# Side-chain substitutions in a minibinder against a plant B-like cyclin

A tryptophan on a helix, with phenylalanines, a proline and a valine nearby, marks the site considered here on a B-like cyclin from Pentapetalae. The binder is a helical miniprotein of 94 residues. All structures are modelled, and every effect on binding comes from calculation rather than experiment.

Target sequence: MGVLNFEIGTTNIAFLFLEDLWIQFKKVAKVGELISIETCMEIMDLLYEKDEMSFLFRSPHSLSASILVASYVMAVPKQKWGFPVLAWVNFVTSHKEQDILKMAIEILKHVLEPS

Starting binder sequence: SRDEELLELFEKVLARLKAVAPGGSAKELRKAVEEVADEIDEFSKGDESFKKAISLYRDKIETDEDVEDVFEDFMNFLSSLIKTLKKRIKRRRQ

In silico complex, binder last:
Amino acid sequence: MGVLNFEIGTTNIAFLFLEDLWIQFKKVAKVGELISIETCMEIMDLLYEKDEMSFLFRSPHSLSASILVASYVMAVPKQKWGFPVLAWVNFVTSHKEQDILKMAIEILKHVLEPS
Amino acid sequence: SRDEELLELFEKVLARLKAVAPGGSAKELRKAVEEVADEIDEFSKGDESFKKAISLYRDKIETDEDVEDVFEDFMNFLSSLIKTLKKRIKRRRQ
């Protein structure tokens, strides 16, 4: 049993939770039209490719919530930030806002910084 | 239980928002959101998790030119919380 088998299993779990959360988000917020599932998947793929980010896949539920929050920050113009995405994610997933925010910031730093 | 008390509150206030929505003026929609926000804040005294979310809708309904869109977003937000509470209560009773 190698590292690849572990990561494949946790990546599938994270993807399933992300898709479910994204579907729910589109029903609750009009700005959800701005967030594509493809963008969410691109972020997940970038994180999967980087060894230094692999620890995130040990927590697939919180990773999925954090990717959605990162996608919201990237895709929704700041002038349209009115949906309480952290509070909503906290209520729906039971993950603390502070934990999700910290992880989303790390994801954004990784995704937006030049390599 | 706390979840059951929240569910009763959210269903009650959502029903009031839905009653105002057809044909409601911008002034009526703002008033309804402010009244519902006040009820939620009073019920949730000492619970900071809802306070930030509710203050965002209270601020948006007063300052946003798209009052009807803000009102609908608030109703959808409450509907999502209601669905979550119903699932929690159902799982706990099984």

In the starting model, binder helix 3 lies against target Gly82, Pro84 and Phe91. Helix 4 meets the tryptophan, Trp88, along with target Val28, Lys30, Phe83, Pro84 and Phe91. Each variant is made from the running best, initially the starting design, and compared with it.

## 1. Phe77→Trp

Binder Phe77, on helix 4, nestles against target Phe83, Pro84 and Trp88. With tryptophan in its place, computed binding goes down. The variant has no reliable pose, so it is only an inference that the larger ring is hard to accommodate in this version of the binder.

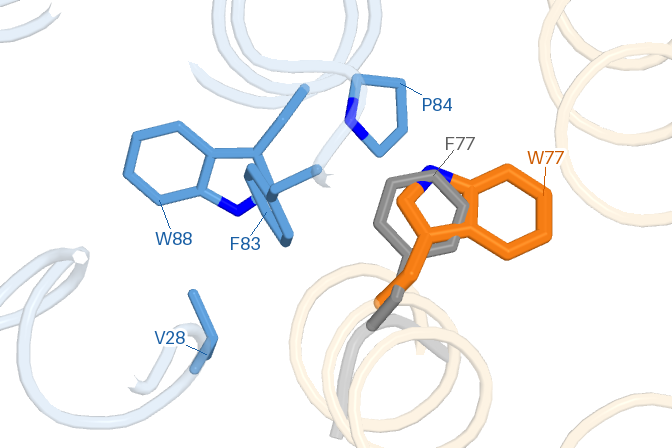
Phe77→Trp, with the old side chain in gray, the new one in orange, and target Val28, Phe83, Pro84 and Trp88 in blue. Here and below, any dashes link polar atoms that lie close in one sampled model; the text follows the consensus of the predictions, so the two can differ.

## 2. Asn76→Trp

The neighbouring binder residue, Asn76, rests on target Val28. The tryptophan variant ranks lower and is set aside. Its placement on the target is uncertain, but a bulky indole may be awkward where a small amide sat.

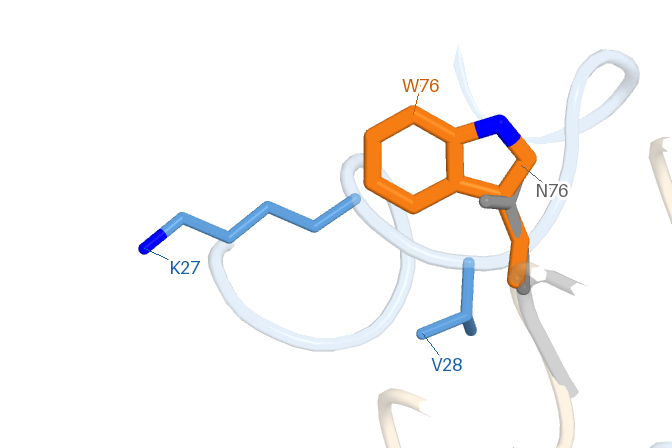
Asn76→Trp beside target Lys27 and Val28.

## 3. Glu72→Ala

Glu72, on binder helix 4, forms a salt bridge with target Lys30. Trimming it to alanine is predicted to be harmless, and the running best stays the same. Ala72 makes no lasting contact, which suggests that the bridge contributes little, as is common for charge pairs exposed to water.

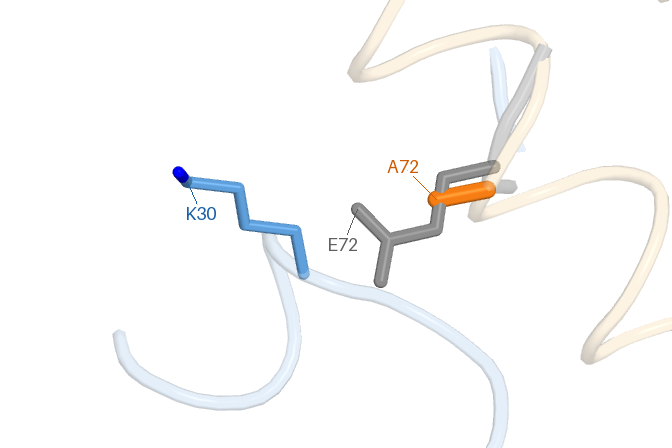
Glu72→Ala near target Lys30.

## 4. Asp69→Ser

Binder Asp69, a turn earlier, also pairs with target Lys30. The serine variant ranks about level and is not kept. Ser69 only grazes the lysine, so this salt bridge also appears dispensable.

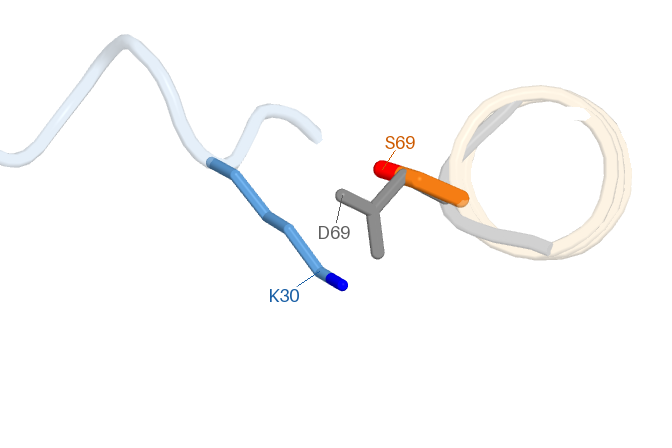
Asp69→Ser near target Lys30.

## 5. Phe77→Arg

Arginine replaces the binder ring that sits against target Phe83, Pro84 and Trp88. Computed binding drops sharply, and no dependable pose emerges. The likely cost is that of putting a charge among nonpolar side chains while giving up aromatic packing.

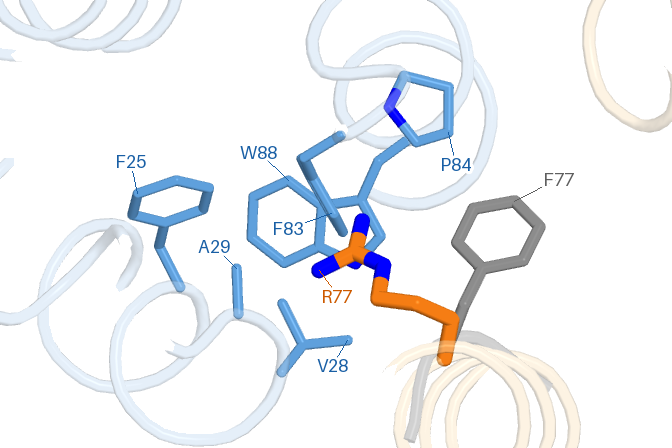
Phe77→Arg laid onto the earlier design's pose, with target Phe25, Val28, Ala29, Phe83, Pro84 and Trp88.

## 6. Ser80→Glu

Ser80, on binder helix 4, touches target Val28 and hydrogen-bonds to Trp88. The glutamate variant comes out far behind in the prediction. It cannot be placed with confidence; plausibly a longer, charged side chain neither fits this space nor preserves the bond to the tryptophan.

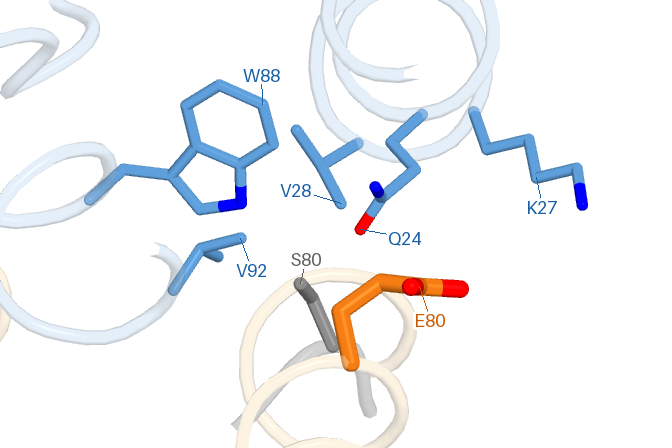
Ser80→Glu among target Gln24, Lys27, Val28, Trp88 and Val92.

## 7. Ala53→Tyr

On binder helix 3, the methyl group of Ala53 meets target Pro84. With tyrosine here, the design is predicted to bind worse. The model settles on no clear arrangement, perhaps because a large ring keeps the helix from approaching the target loop.

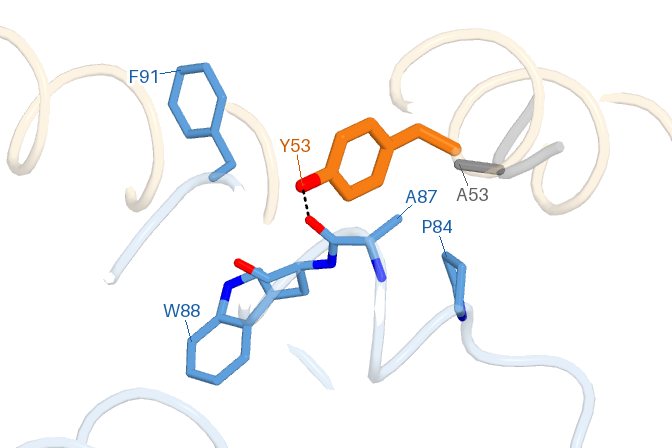
Ala53→Tyr with target Pro84, Ala87, Trp88 and Phe91.

## 8. Glu72→Arg

This substitution reverses the charge of binder Glu72, a partner of target Lys30. Computed binding is essentially unchanged, and the starting design remains the running best. Arg72 has no persistent target contact and can presumably turn toward solvent, consistent with the tolerance of alanine here.

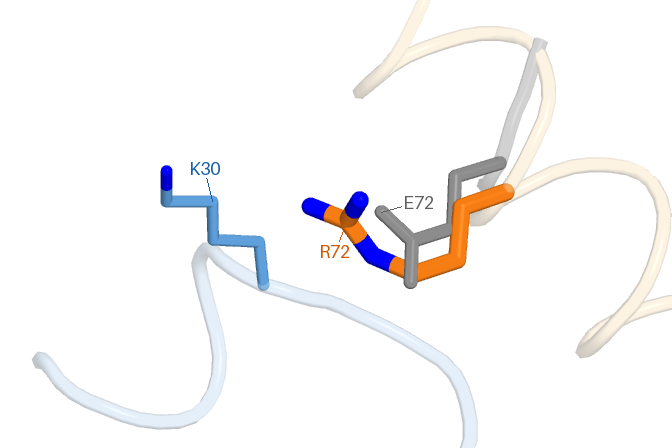
Glu72→Arg near target Lys30.

## 9. Lys52→Arg

Lys52, on binder helix 3, has no stable contact with the target. The arginine variant ranks higher and becomes the running best. Arg52 forms a salt bridge with target Glu97. Since the charge is the same, the gain probably reflects the longer reach of arginine and the ability of its guanidinium group to pair with a carboxylate.

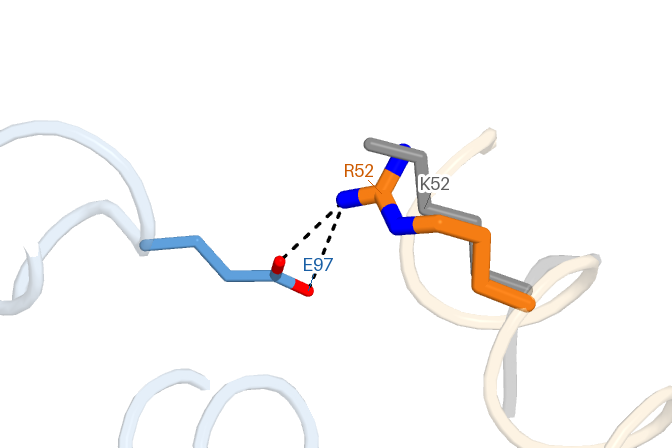
Lys52→Arg with target Glu97.

## 10. Leu85→Ala

Leu85, on binder helix 4, leans on target Phe91. Shortening it to alanine is predicted to be neutral, and leucine is retained. Ala85 loses the contact, but binder Leu6 now reaches Phe91 and may compensate.

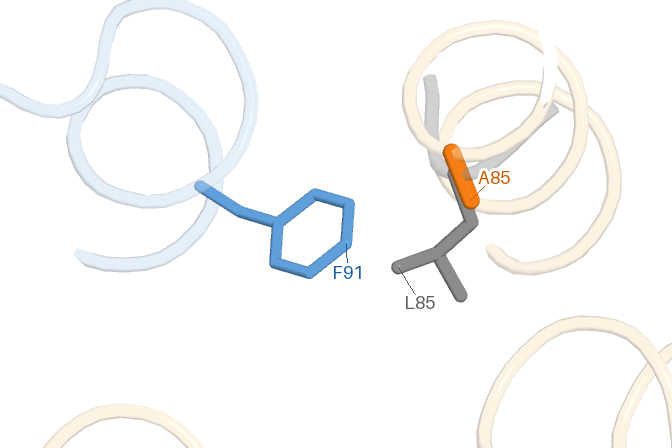
Leu85→Ala beside target Phe91.

## 11. Ala53→Val and Glu72→Leu

Valine replaces binder Ala53, which touches target Pro84, while leucine replaces binder Glu72, which pairs with target Lys30. Together they are predicted to be very harmful, and the pose becomes uncertain. Neither is tested alone. Valine is the likelier cause, since position 72 tolerates alanine and arginine, whereas enlarging position 53 to tyrosine is unfavorable.

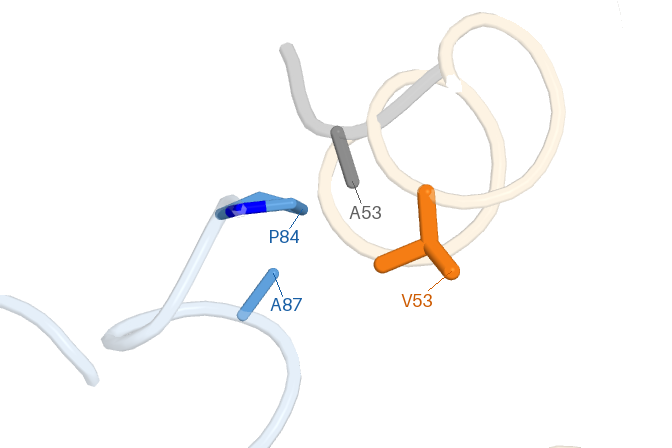
Ala53→Val with target Pro84 and Ala87.

## 12. Tyr57→Phe

Tyr57, on binder helix 3, lies against target Pro84. When its hydroxyl is removed, computed binding goes up, and the substitution is carried forward. Phe57 contacts target Phe83 as well as Pro84, suggesting that a wholly nonpolar ring suits this loop better.

Shifts elsewhere may also contribute. Binder Asp73 gains a hydrogen bond to the backbone of target Lys30, and binder Arg88 settles against target Phe91, while the bridge from binder Glu72 to Lys30 is lost.

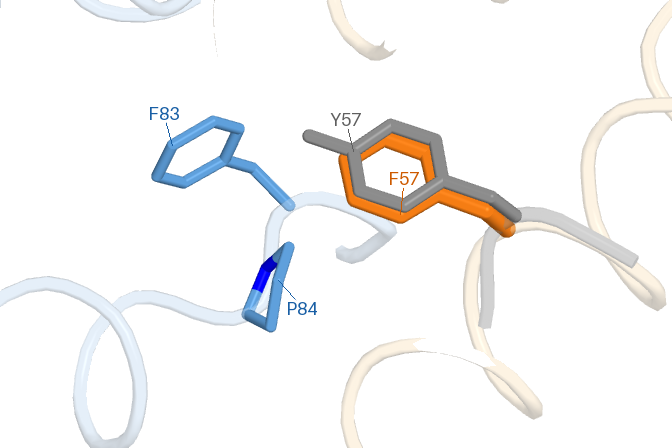
Tyr57→Phe with target Phe83 and Pro84.

## 13. Leu81→Pro

Binder Leu81 contacts target Phe91 from within helix 4. The proline variant ranks far lower and yields no trustworthy pose. Proline lacks the backbone amide hydrogen that a helix relies on, so it probably distorts the segment carrying binder Phe77, Ser80 and Thr84.

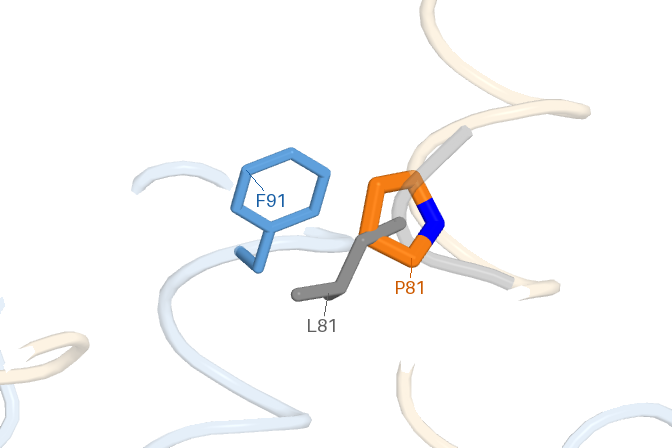
Leu81→Pro beside target Phe91.

## 14. Leu56→Met

Leu56, on binder helix 3, sits against target Pro84. Methionine comes out even in the prediction and is not adopted. It keeps that contact and also reaches target Gly82, so either nonpolar side chain seems adequate.

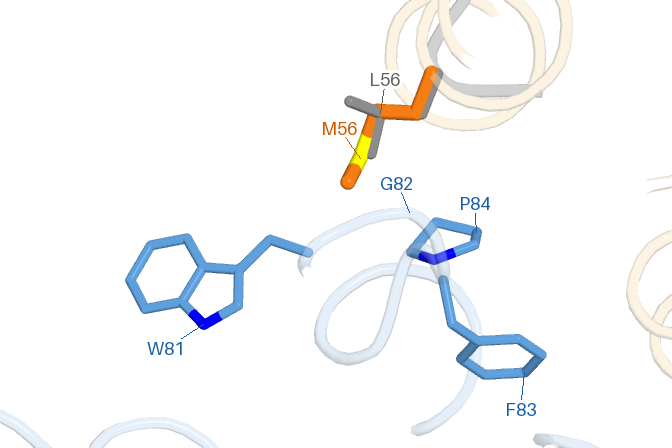
Leu56→Met with target Trp81, Gly82, Phe83 and Pro84.

## 15. Met75→Glu

Binder Met75 is on helix 4 but has no regular partner on the target. Glutamate leaves computed binding about where it was, and the running best is unchanged. Glu75 likewise stays clear of the target, which probably explains the tolerance. Binder Glu72 regains its bridge to target Lys30 and binder Asp73 rests against that lysine, without evident benefit.

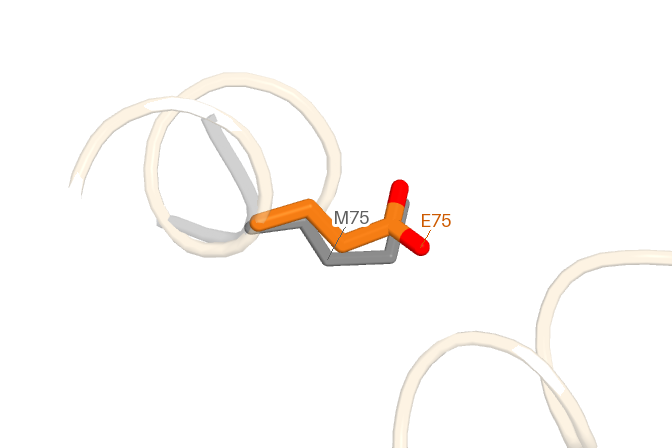
Met75→Glu, with no target residue close enough to be drawn.

## 16. Asn76→Trp

Binder Asn76 still touches target Val28, and tryptophan is now introduced alongside Arg52 and Phe57. The variant is predicted to bind much worse.

Trp76 keeps the Val28 contact, binder Ser80 also meets that valine, and binder Glu72 packs and pairs with target Lys30. However, binder Ser49 loses its hydrogen bond to target Glu97, binder Phe57 leaves target Phe83, and binder Asp69 no longer rests on Lys30. The indole may shift the whole binder, trading nearby contacts for more useful ones on helix 3.

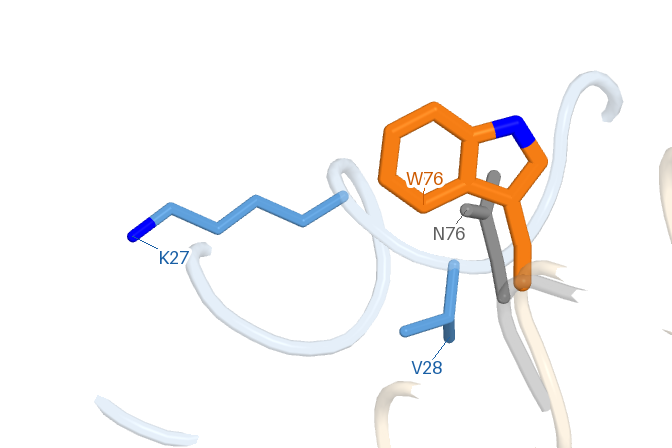
Asn76→Trp with target Lys27 and Val28.

## 17. Phe50→Leu

Phe50, on binder helix 3, touches target Phe91 in the starting design but has no consistent contact in the running best. The leucine variant comes out ahead in the prediction and is kept. Leu50 has no steady partner on the target either, yet binder Ser49 now meets target Ala87, and binder Leu56 extends to target Gly82 and Phe83. The effect seems indirect, with the smaller side chain perhaps letting helix 3 seat more closely.

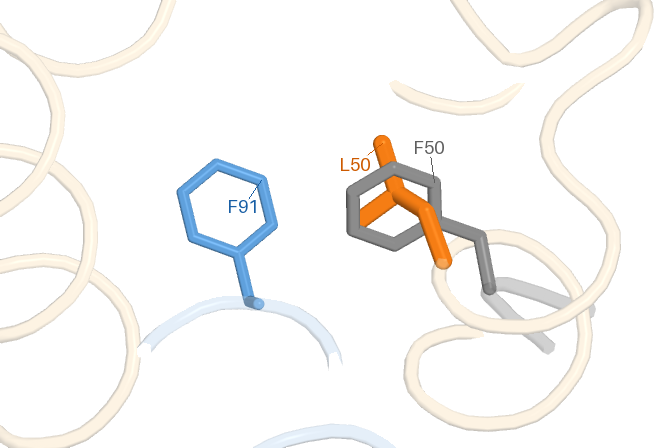
Phe50→Leu near target Phe91.

## 18. Lys60→Ser and Arg92→Ala

Serine replaces binder Lys60, which reaches from helix 3 to target Gly82, and alanine replaces binder Arg92, a helix 4 residue with no sustained target contact. The pair is predicted to be helpful and gives the new running best. Ser60 only brushes Gly82, Ala92 stays off the interface, and binder Leu56 loses its contacts with target Gly82 and Phe83. These changes do not explain the gain, and neither substitution can be credited alone.

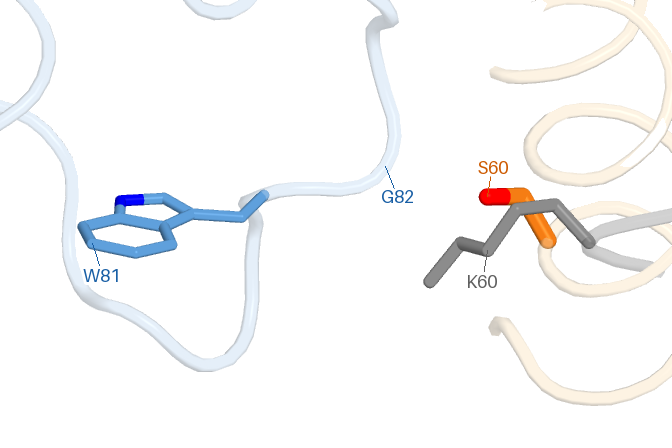
Lys60→Ser with target Trp81 and Gly82.

## 19. Phe77→Trp

Binder Phe77 remains against target Phe83, Pro84 and Trp88, and tryptophan is tried in the updated background. This time the variant ranks about the same, and phenylalanine stays. Trp77 contacts Phe83 and Trp88 but not Pro84, and binder Asp73 loses its contact with Phe83. The contrast with variant 1 suggests that tolerance of the larger ring depends on the rest of the binder.

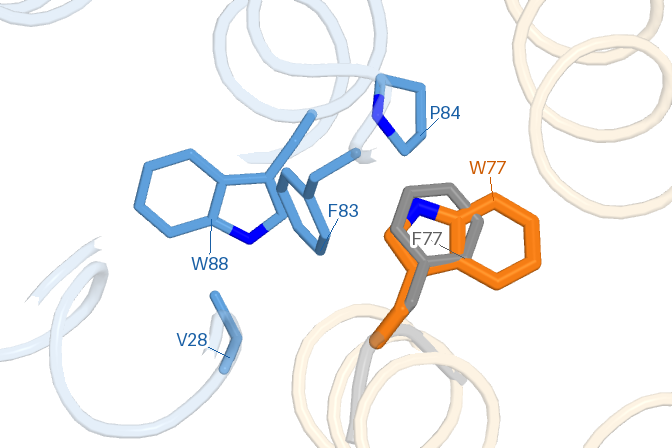
Phe77→Trp among target Val28, Phe83, Pro84 and Trp88.

## The resulting design

The overall best is variant 18, which carries Phe50→Leu, Lys52→Arg, Tyr57→Phe, Lys60→Ser and Arg92→Ala. It is predicted to bind far better than the starting design, and its interface is modelled with confidence.

Final binder sequence: SRDEELLELFEKVLARLKAVAPGGSAKELRKAVEEVADEIDEFSKGDESLKRAISLFRDSIETDEDVEDVFEDFMNFLSSLIKTLKKRIKRARQ

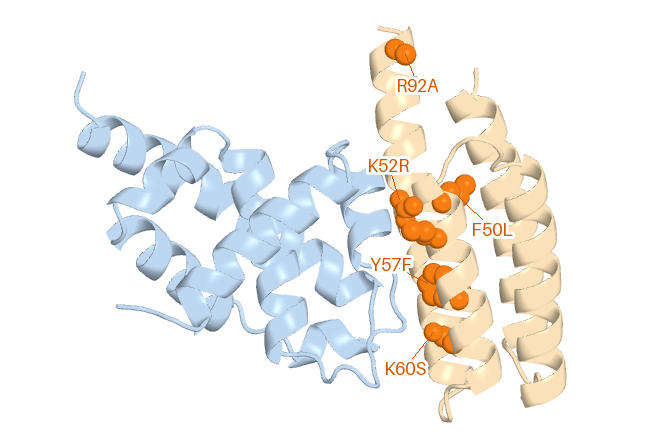
The whole final complex, with the target in pale blue, the binder in pale orange and the side chains that differ from the start as orange spheres.

## What this target wants from a binder

The predictions favor nonpolar packing over target Phe83, Pro84 and Trp88. The binder supplies it with an aromatic ring at position 77, phenylalanine in preference to tyrosine at 57, leucine or methionine at 56, and a small alanine at 53. Binder Leu81, Thr84 and Leu85 cover target Phe91, although Leu85 can be shortened. Leucine is favored over phenylalanine at binder position 50, apparently through an indirect effect.

Around this core, the favored design makes specific polar contacts. Binder Ser80 hydrogen-bonds to target Trp88, binder Arg52 pairs with target Glu97, and binder Ser49 bonds to target Asn90 and Glu97. Binder Asp73 and Arg88 bond to the target backbone at Lys30 and Phe91, respectively, though like Ser49 they are untested by substitution. Either salt bridge to target Lys30 can be given up at little predicted cost, and binder Ser60 and Ala92 are supported only as a pair.

On the binder, the predictions argue against arginine at 77, glutamate at 80, tryptophan at 76, added bulk at 53 and proline at 81 within the contact helix.